# Fitting a minibinder to a capsid cement protein from Azospirillum

The site on this Azospirillum capsid cement protein posed a problem of mixed chemistry. Phenylalanines and leucines on its strands lay among acidic side chains and a glycine-rich loop, so a binder had to cover greasy surface while accommodating charges and backbone polar groups.

Target: MAATQILDLEAFPAGADLSTKQFHAVKFNGSGALVTAGDGEDILGILEDKPKSGEQGTVSLAGRPKAKLGGNVAPGALLAVNANGQLITAAAGKRIVARAMESGATGEIIQVQLINAGAIVPTP

Starting design, a 66-residue minibinder: MHHLRRYTLPLRAGGRVVEVPVLAESDERLATLERLFDVAGRQMPKASPEAVAEMLRRHNPHRFAH

Predicted starting complex, target first:
């Protein structure tokens, strides 16, 4: 039997009410609970459900999850996180966390390829 | 069916590194654990590597060996 994993999921407690943050980028707070990731930050992964504070939230750590956009993106665009945990085309100084697998507009949820240890976009 | 194998992965936090025994049944799961350790260590910068490992073990005991 062969196992093929497209997403690798893991659960952690929500450190805030994340019920409106499905498909947003999340990180650990300093105590190991999930919070929304901020502008230009590295991420743990993409939130797959809608946990309230203290509930377990499921996070995709690898693969090609769907993620919410904070701006218009072209297919193949390298993506970073904005201040609201949404993915945008990566600008100078922001860490690349994913690549867009399709085009999309602000507010849309699209498939992205998560990028482990992505580079920071250099400043010209 | 894949068999669980025991590996030792470095966990870096607070300027220190510890070796953590883990269980994985595929290369993909091992790579995911390596990333998880790296992210957790960087996102909990005031924690010791032992504290980070314990937090991860508490919430994900199936991925850790004794």
């Amino acid at each position: 039997m062969a196992a093929t994993q497209i997403l690798d999921l893991e659960a952690f407690p929500a450190g805030a009410d994340l019920s409106t943050k499905q498909f947003h980028a999340v990180k650990f707070n300093g105590s190991g609970a999930l919070v929304t990731a901020g502008d230009g930050e590295d991420i743990l992964g993409i939130l797959e459900d809608k946990p309230k504070s203290g509930e377990q939230g499921t996070v995709s750590l690898a693969g090609r999850p769907k993620a919410k956009l904070g701006g218009n993106v072209a297919p193949g665009a390298l993506l970073a996180v904005n201040a609201n945990g949404q993915l945008i085309t990566a600008a100078a100084g922001k860490r690349i966390v994913a690549r867009a697998m399709e085009s999309g507009a602000t507010g849309e949820i699209i498939q992205v390829q998560l990028i482990n240890a992505g580079a920071i976009v250099p400043t010209p | 069916m894949h068999h669980l194998r025991r590996y030792t992965l470095p966990l870096r936090a607070g300027g220190r590194v510890v070796e953590v025994p883990v269980l994985a049944e595929s290369d993909e799961r091992l790579a995911t654990l390596e990333r998880l350790f790296d992210v957790a260590g960087r996102q909990m910068p005031k924690a010791s590597p032992e504290a980070v490992a314990e937090m991860l073990r508490r919430h994900n005991p199936h991925r850790f060996a004794h």

The first helix of the binder lay against target Asp8, Phe28, Leu44 and Leu61, while its second helix and tail reached Glu10, Phe12 and Pro13. All structures and binding effects described here were computed by a prediction model, and none was measured. Each mutant was compared with the parent, the best design up to that point.

## 1. E28T/M44H

E28T/M44H ranked far lower than the parent. Binder Glu28 had only grazed target Asp8, whereas Met44 had rested on the loop at Gly30 and Gly32. The mutant had no reliable binding pose, so neither replacement could be singled out.

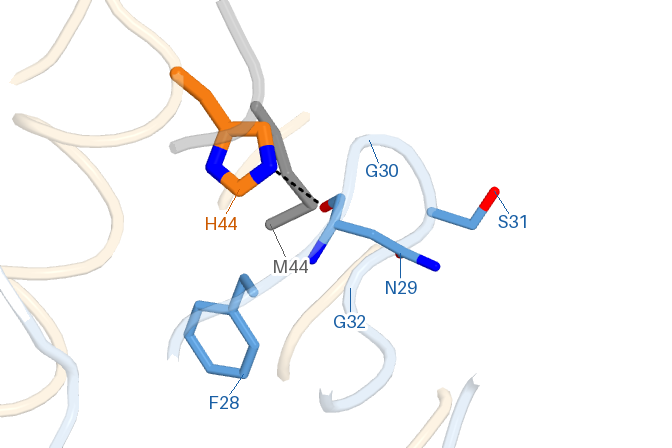
M44H beside target Phe28 to Gly32, with the old side chain gray, the new one orange and target residues blue. Dashes in these pictures mark polar contacts in a single prediction; a bond that most other predictions lack is treated as absent in the text.

## 2. L36F

L36F was predicted to bind much worse. In the first helix, Leu36 had nestled against target Phe12 and Phe28. The phenylalanine kept Phe12 and reached Glu10, Leu44 and Leu61, but left Phe28. Despite its wider reach, the rigid ring probably fitted this hydrophobic patch less well.

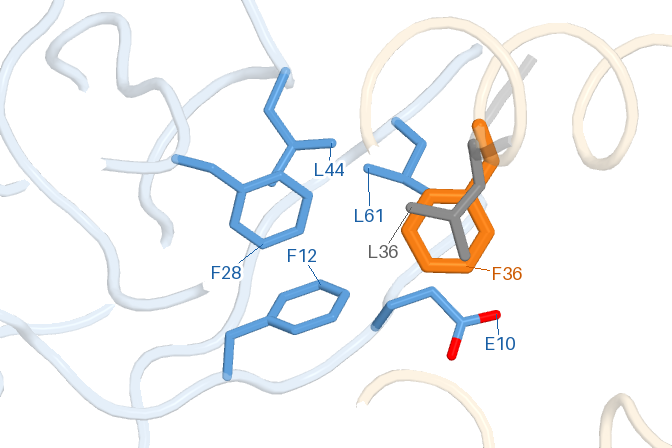
L36F among target Glu10, Phe12, Phe28, Leu44 and Leu61.

## 3. M44A

With M44A, the modelled interaction became much weaker. Alanine scarcely reached target Gly30, and binder Met55 and Leu56 lost their contacts with target Phe28 and Phe12, respectively. The long methionine apparently both covered the glycine loop and helped seat the second helix.

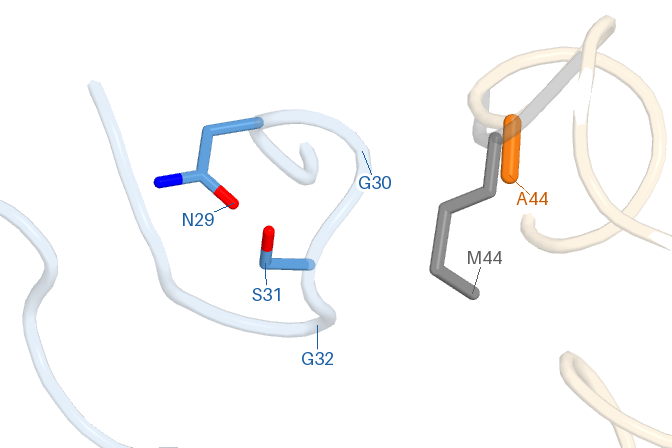
M44A beside target Asn29 to Gly32.

## 4. H59N

H59N ranked higher and became the parent. In the second helix, His59 had lain against target Pro13; asparagine met Phe12 instead, and binder Met44 added a contact with Ser31. The gain may have come from closer seating against these residues.

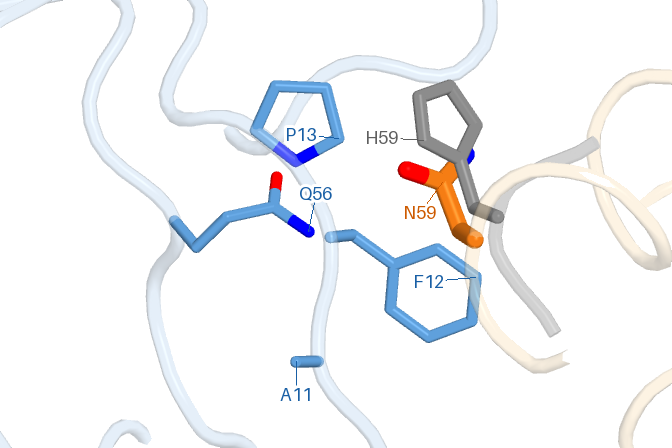
H59N near target Ala11, Phe12 and Pro13.

## 5. T32I/Q43V/M44H/R63Y

T32I/Q43V/M44H/R63Y was expected to hurt badly. Besides exchanging Met44, it removed the groups behind the hydrogen bonds from binder Thr32 to target Asp8 and from Gln43 to the Phe28 backbone, and the salt bridge from Arg63 to Glu10. No dependable pose emerged, and any of these losses could have mattered.

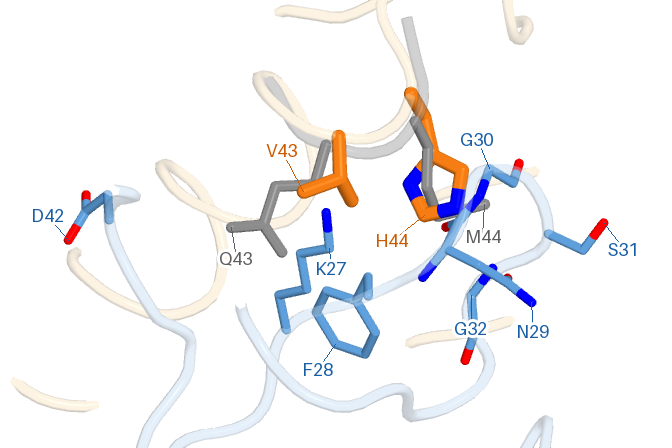
M44H and Q43V laid onto the parent's pose, near target Lys27 to Gly32 and Asp42.

## 6. R35E

R35E ranked far below the parent. Arg35, in the first helix, had formed a salt bridge with target Asp42 and hydrogen bonds to Asn116 and the backbones of Ile43, Leu44 and Leu61. The mutant could not be placed with confidence, plausibly because glutamate brought negative charge to a cluster of hydrogen-bond acceptors.

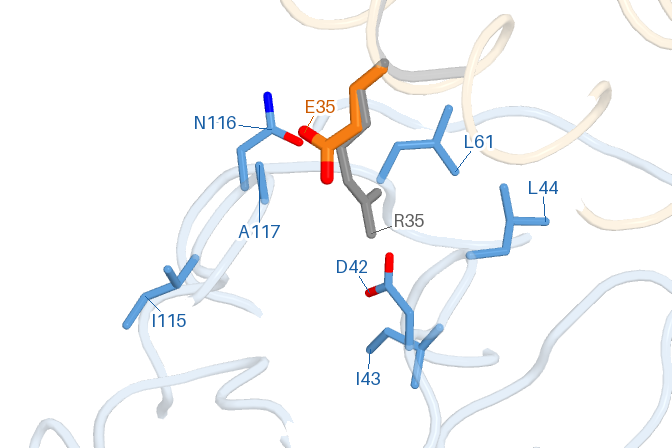
R35E laid onto the parent's pose, near target Asp42, Ile43, Leu44, Leu61 and Asn116.

## 7. V17T/N60L

V17T/N60L was predicted to bind better and was carried forward. Binder position 17 made no lasting target contact either way. In the tail, Asn60 had only brushed target Glu10, Ala11 and Phe12, whereas leucine packed against Glu10 and Phe12, although binder Met55 and Leu56 let go of Phe12. Leucine's nonpolar surface was the likelier benefit, but it was not tested alone.

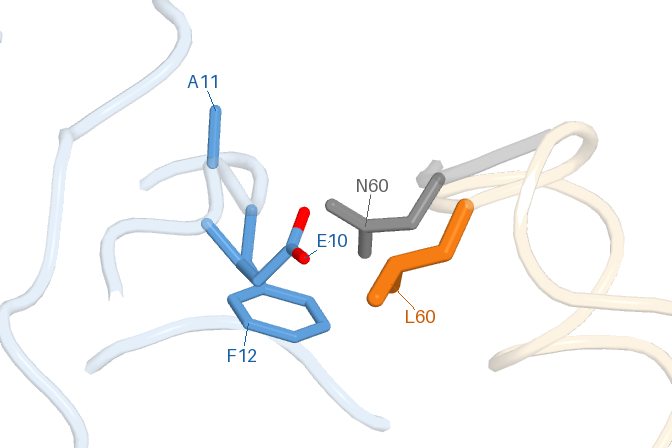
N60L beside target Glu10, Ala11 and Phe12.

## 8. A13I/M55L

A13I/M55L weakened the modelled interaction. Binder position 13 stayed clear of the target. Met55 had spanned target Phe28 and Gly32, but leucine touched only Gly32, and binder Met44 traded Ser31 for Phe28. The shorter reach at 55 may have been costly, though an indirect effect of Ile13 remained possible.

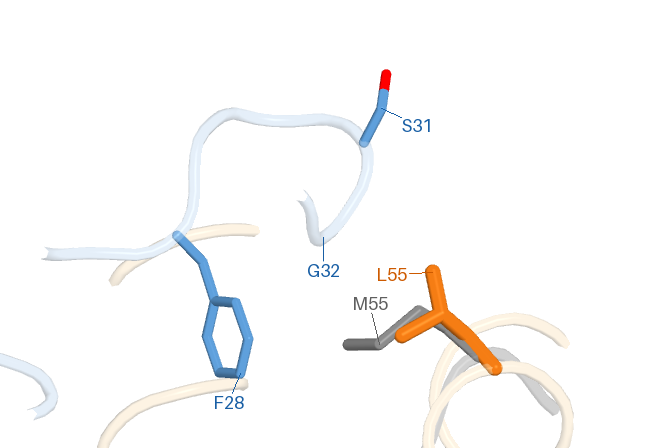
M55L near target Phe28, Ser31 and Gly32.

## 9. E28A/A31G/M55Q/H62Y

E28A/A31G/M55Q/H62Y ranked lower, despite new hydrogen bonds from binder Gln55 to the target backbone at Ser31 and Gly32, and from Tyr62 to Glu10. Ala28 and Gly31 made no steady target contact. Losing the methionine's packing on Phe28, or loosening the first helix with glycine, could have outweighed the polar gains.

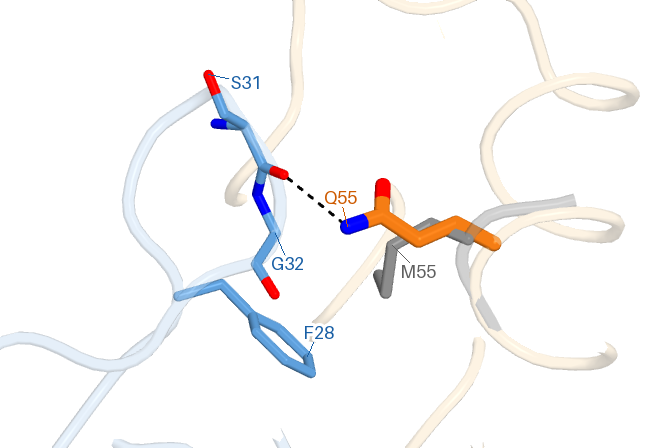
M55Q near target Phe28, Ser31 and Gly32.

## 10. V39I

V39I left the ranking essentially unchanged, and the parent stayed. Binder Val39 had touched target Leu44, and isoleucine extended to Phe28 and Asp42 too. Binder Arg35 meanwhile switched a backbone hydrogen bond from Leu61 to Asn116. The extra carbon seemed to fit without adding much.

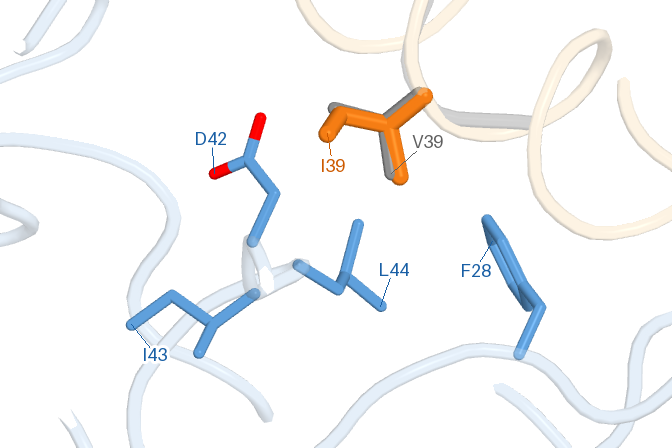
V39I among target Phe28, Asp42, Ile43 and Leu44.

## 11. V39I/A47K

V39I/A47K was predicted to bind about as well as the parent and was not kept. Ile39 met target Asp42 and Leu44. In the binder loop, Lys47 reached Ser31, which alanine had not, but Met44 moved from Ser31 to Phe28. Binder Arg42 also came near the like-charged target Arg95, perhaps offsetting any gain.

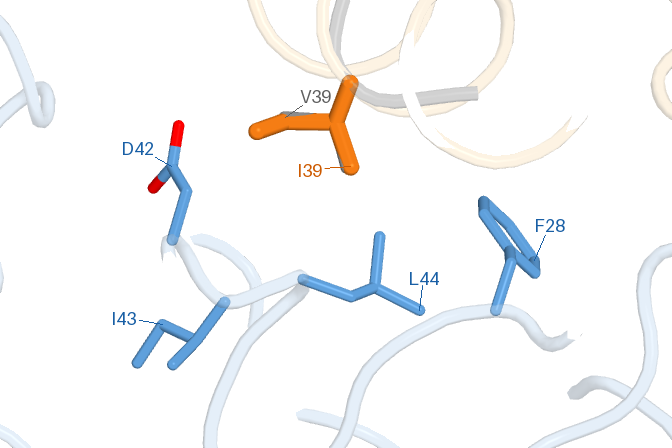
V39I with target Phe28, Asp42, Ile43 and Leu44.

## 12. L4R/V39I/A47K/N59Y

L4R/V39I/A47K/N59Y strengthened the modelled interaction and became the parent. Binder position 4 remained off the interface, and the Ile39/Lys47 pair had just proved neutral. Where Asn59 had touched only target Phe12, tyrosine covered Phe12 and Pro13 and hydrogen-bonded to the Gly32 backbone, while binder Met55 shifted from Phe28 to Ser31. This made the hydroxyl-tipped ring the likeliest contributor, although its effect was not separated from that of Arg4.

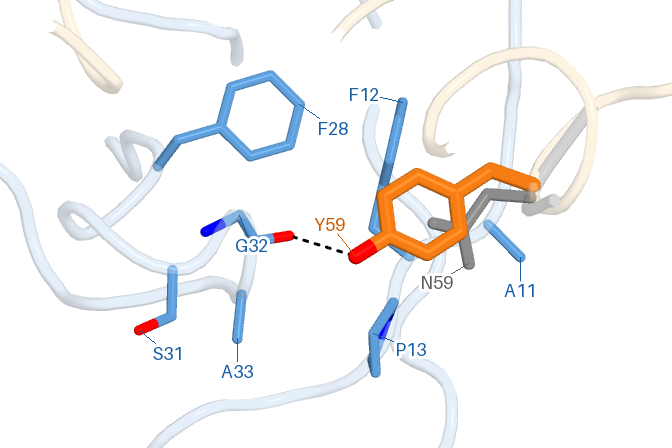
N59Y among target Phe12, Pro13, Phe28, Ser31 and Gly32.

## 13. T32S/Q43L

T32S/Q43L was predicted to bind far worse. Binder Ser32 kept the hydrogen bond to target Asp8 but lost threonine's packing on Asp8 and Leu61. Leu43 packed on Phe28 and Asp42 to Leu44, but could not reproduce glutamine's hydrogen bonds to the Phe28 and Asp42 backbones. The binder shifted, and its Arg35 abandoned Asp42 for Asp8, suggesting that one or both original residues held the helix in register.

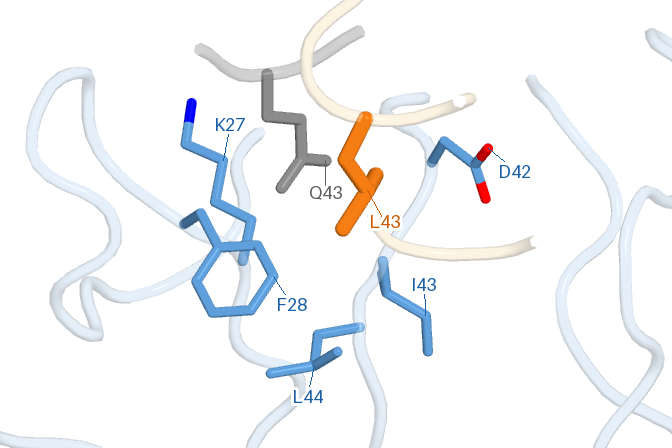
Q43L near target Lys27, Phe28, Asp42, Ile43 and Leu44.

## 14. R35M/K47F

R35M/K47F ranked below the parent. Binder Phe47 touched target Ser31, as lysine had. Met35 packed against Leu61 and Asn116 but gave up the Asp42 salt bridge and the Ile43 backbone hydrogen bond. As with R35E, losing the guanidinium group was the probable cost.

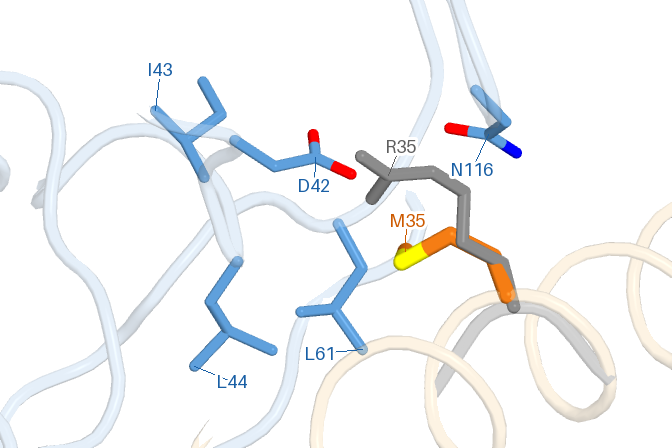
R35M among target Asp42, Ile43, Leu44, Leu61 and Asn116.

## 15. A40V/L56H/L60Q/R63N

A40V/L56H/L60Q/R63N was expected to hurt greatly, and no trustworthy pose was found. Binder Ala40 had sat against target Phe28, which Leu56 only skimmed. Leu60 had packed on Glu10, and Arg63 had formed salt bridges with Asp8 and Glu10. Crowding at 40 or a looser tail could have contributed, but the replacements could not be told apart.

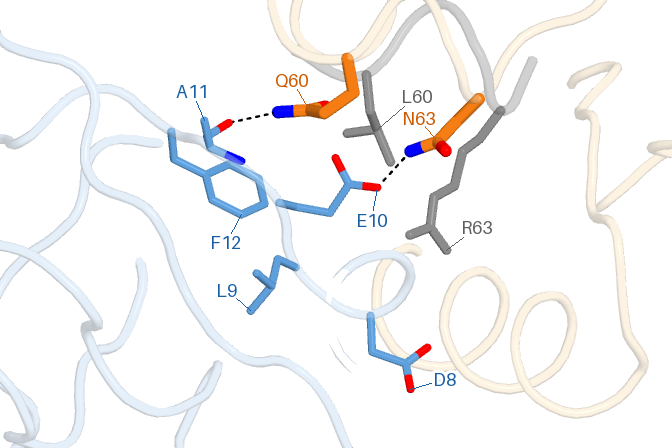
L60Q and R63N near target Asp8 to Phe12.

## 16. R42I/M44H/K47Q/H62E

R42I/M44H/K47Q/H62E made the modelled interaction far weaker. Binder His44 still covered the glycine loop and hydrogen-bonded to the target Gly32 backbone, while Gln47 left Ser31 and barely reached Gly30. Ile42 lost the salt bridge to Asp42, as did binder Arg35, and Glu62 put negative charge beside target Glu10. Poorer charge pairing was a plausible explanation.

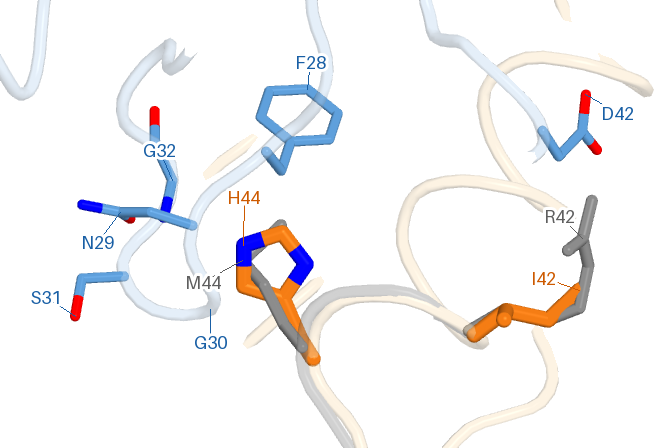
M44H and R42I near target Phe28 to Gly32 and Asp42.

## What the target wanted

The best design was mutant 12, which carried L4R/V17T/V39I/A47K/H59Y/N60L relative to the start. It ranked far above the starting design and had a confidently predicted interface.

Final design: MHHRRRYTLPLRAGGRTVEVPVLAESDERLATLERLFDIAGRQMPKKSPEAVAEMLRRYLPHRFAH

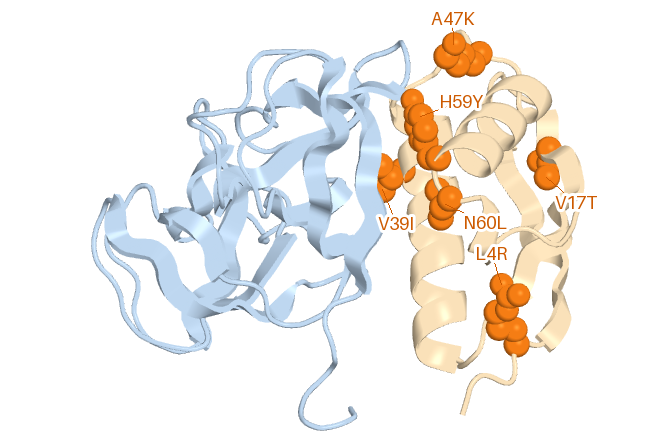
The final complex, with the target pale blue, the binder pale orange and side chains that differ from the start as orange spheres.

The predictions favored a closely fitted nonpolar center, with binder Leu36, Ala40 and either valine or isoleucine at 39 over target Phe12, Phe28 and Leu44. Methionine at 44 suited the glycine loop, and the best design also had Met55, Tyr59 and Leu60 along the surface from that loop to Glu10.

Around this center, they favored arginine at binder position 35, facing target Asp42 and nearby backbone. Arg29, Arg42 and Arg63 also paired with target acids, and Thr32 and Gln43 supplied hydrogen bonds, although none of these was tested alone.

The clearest things to avoid were phenylalanine at 36, alanine at 44 and glutamate at 35. Every mutant with histidine at 44, or without methionine at 55, also ranked lower, though always alongside other replacements. Added contacts did not by themselves improve predicted binding.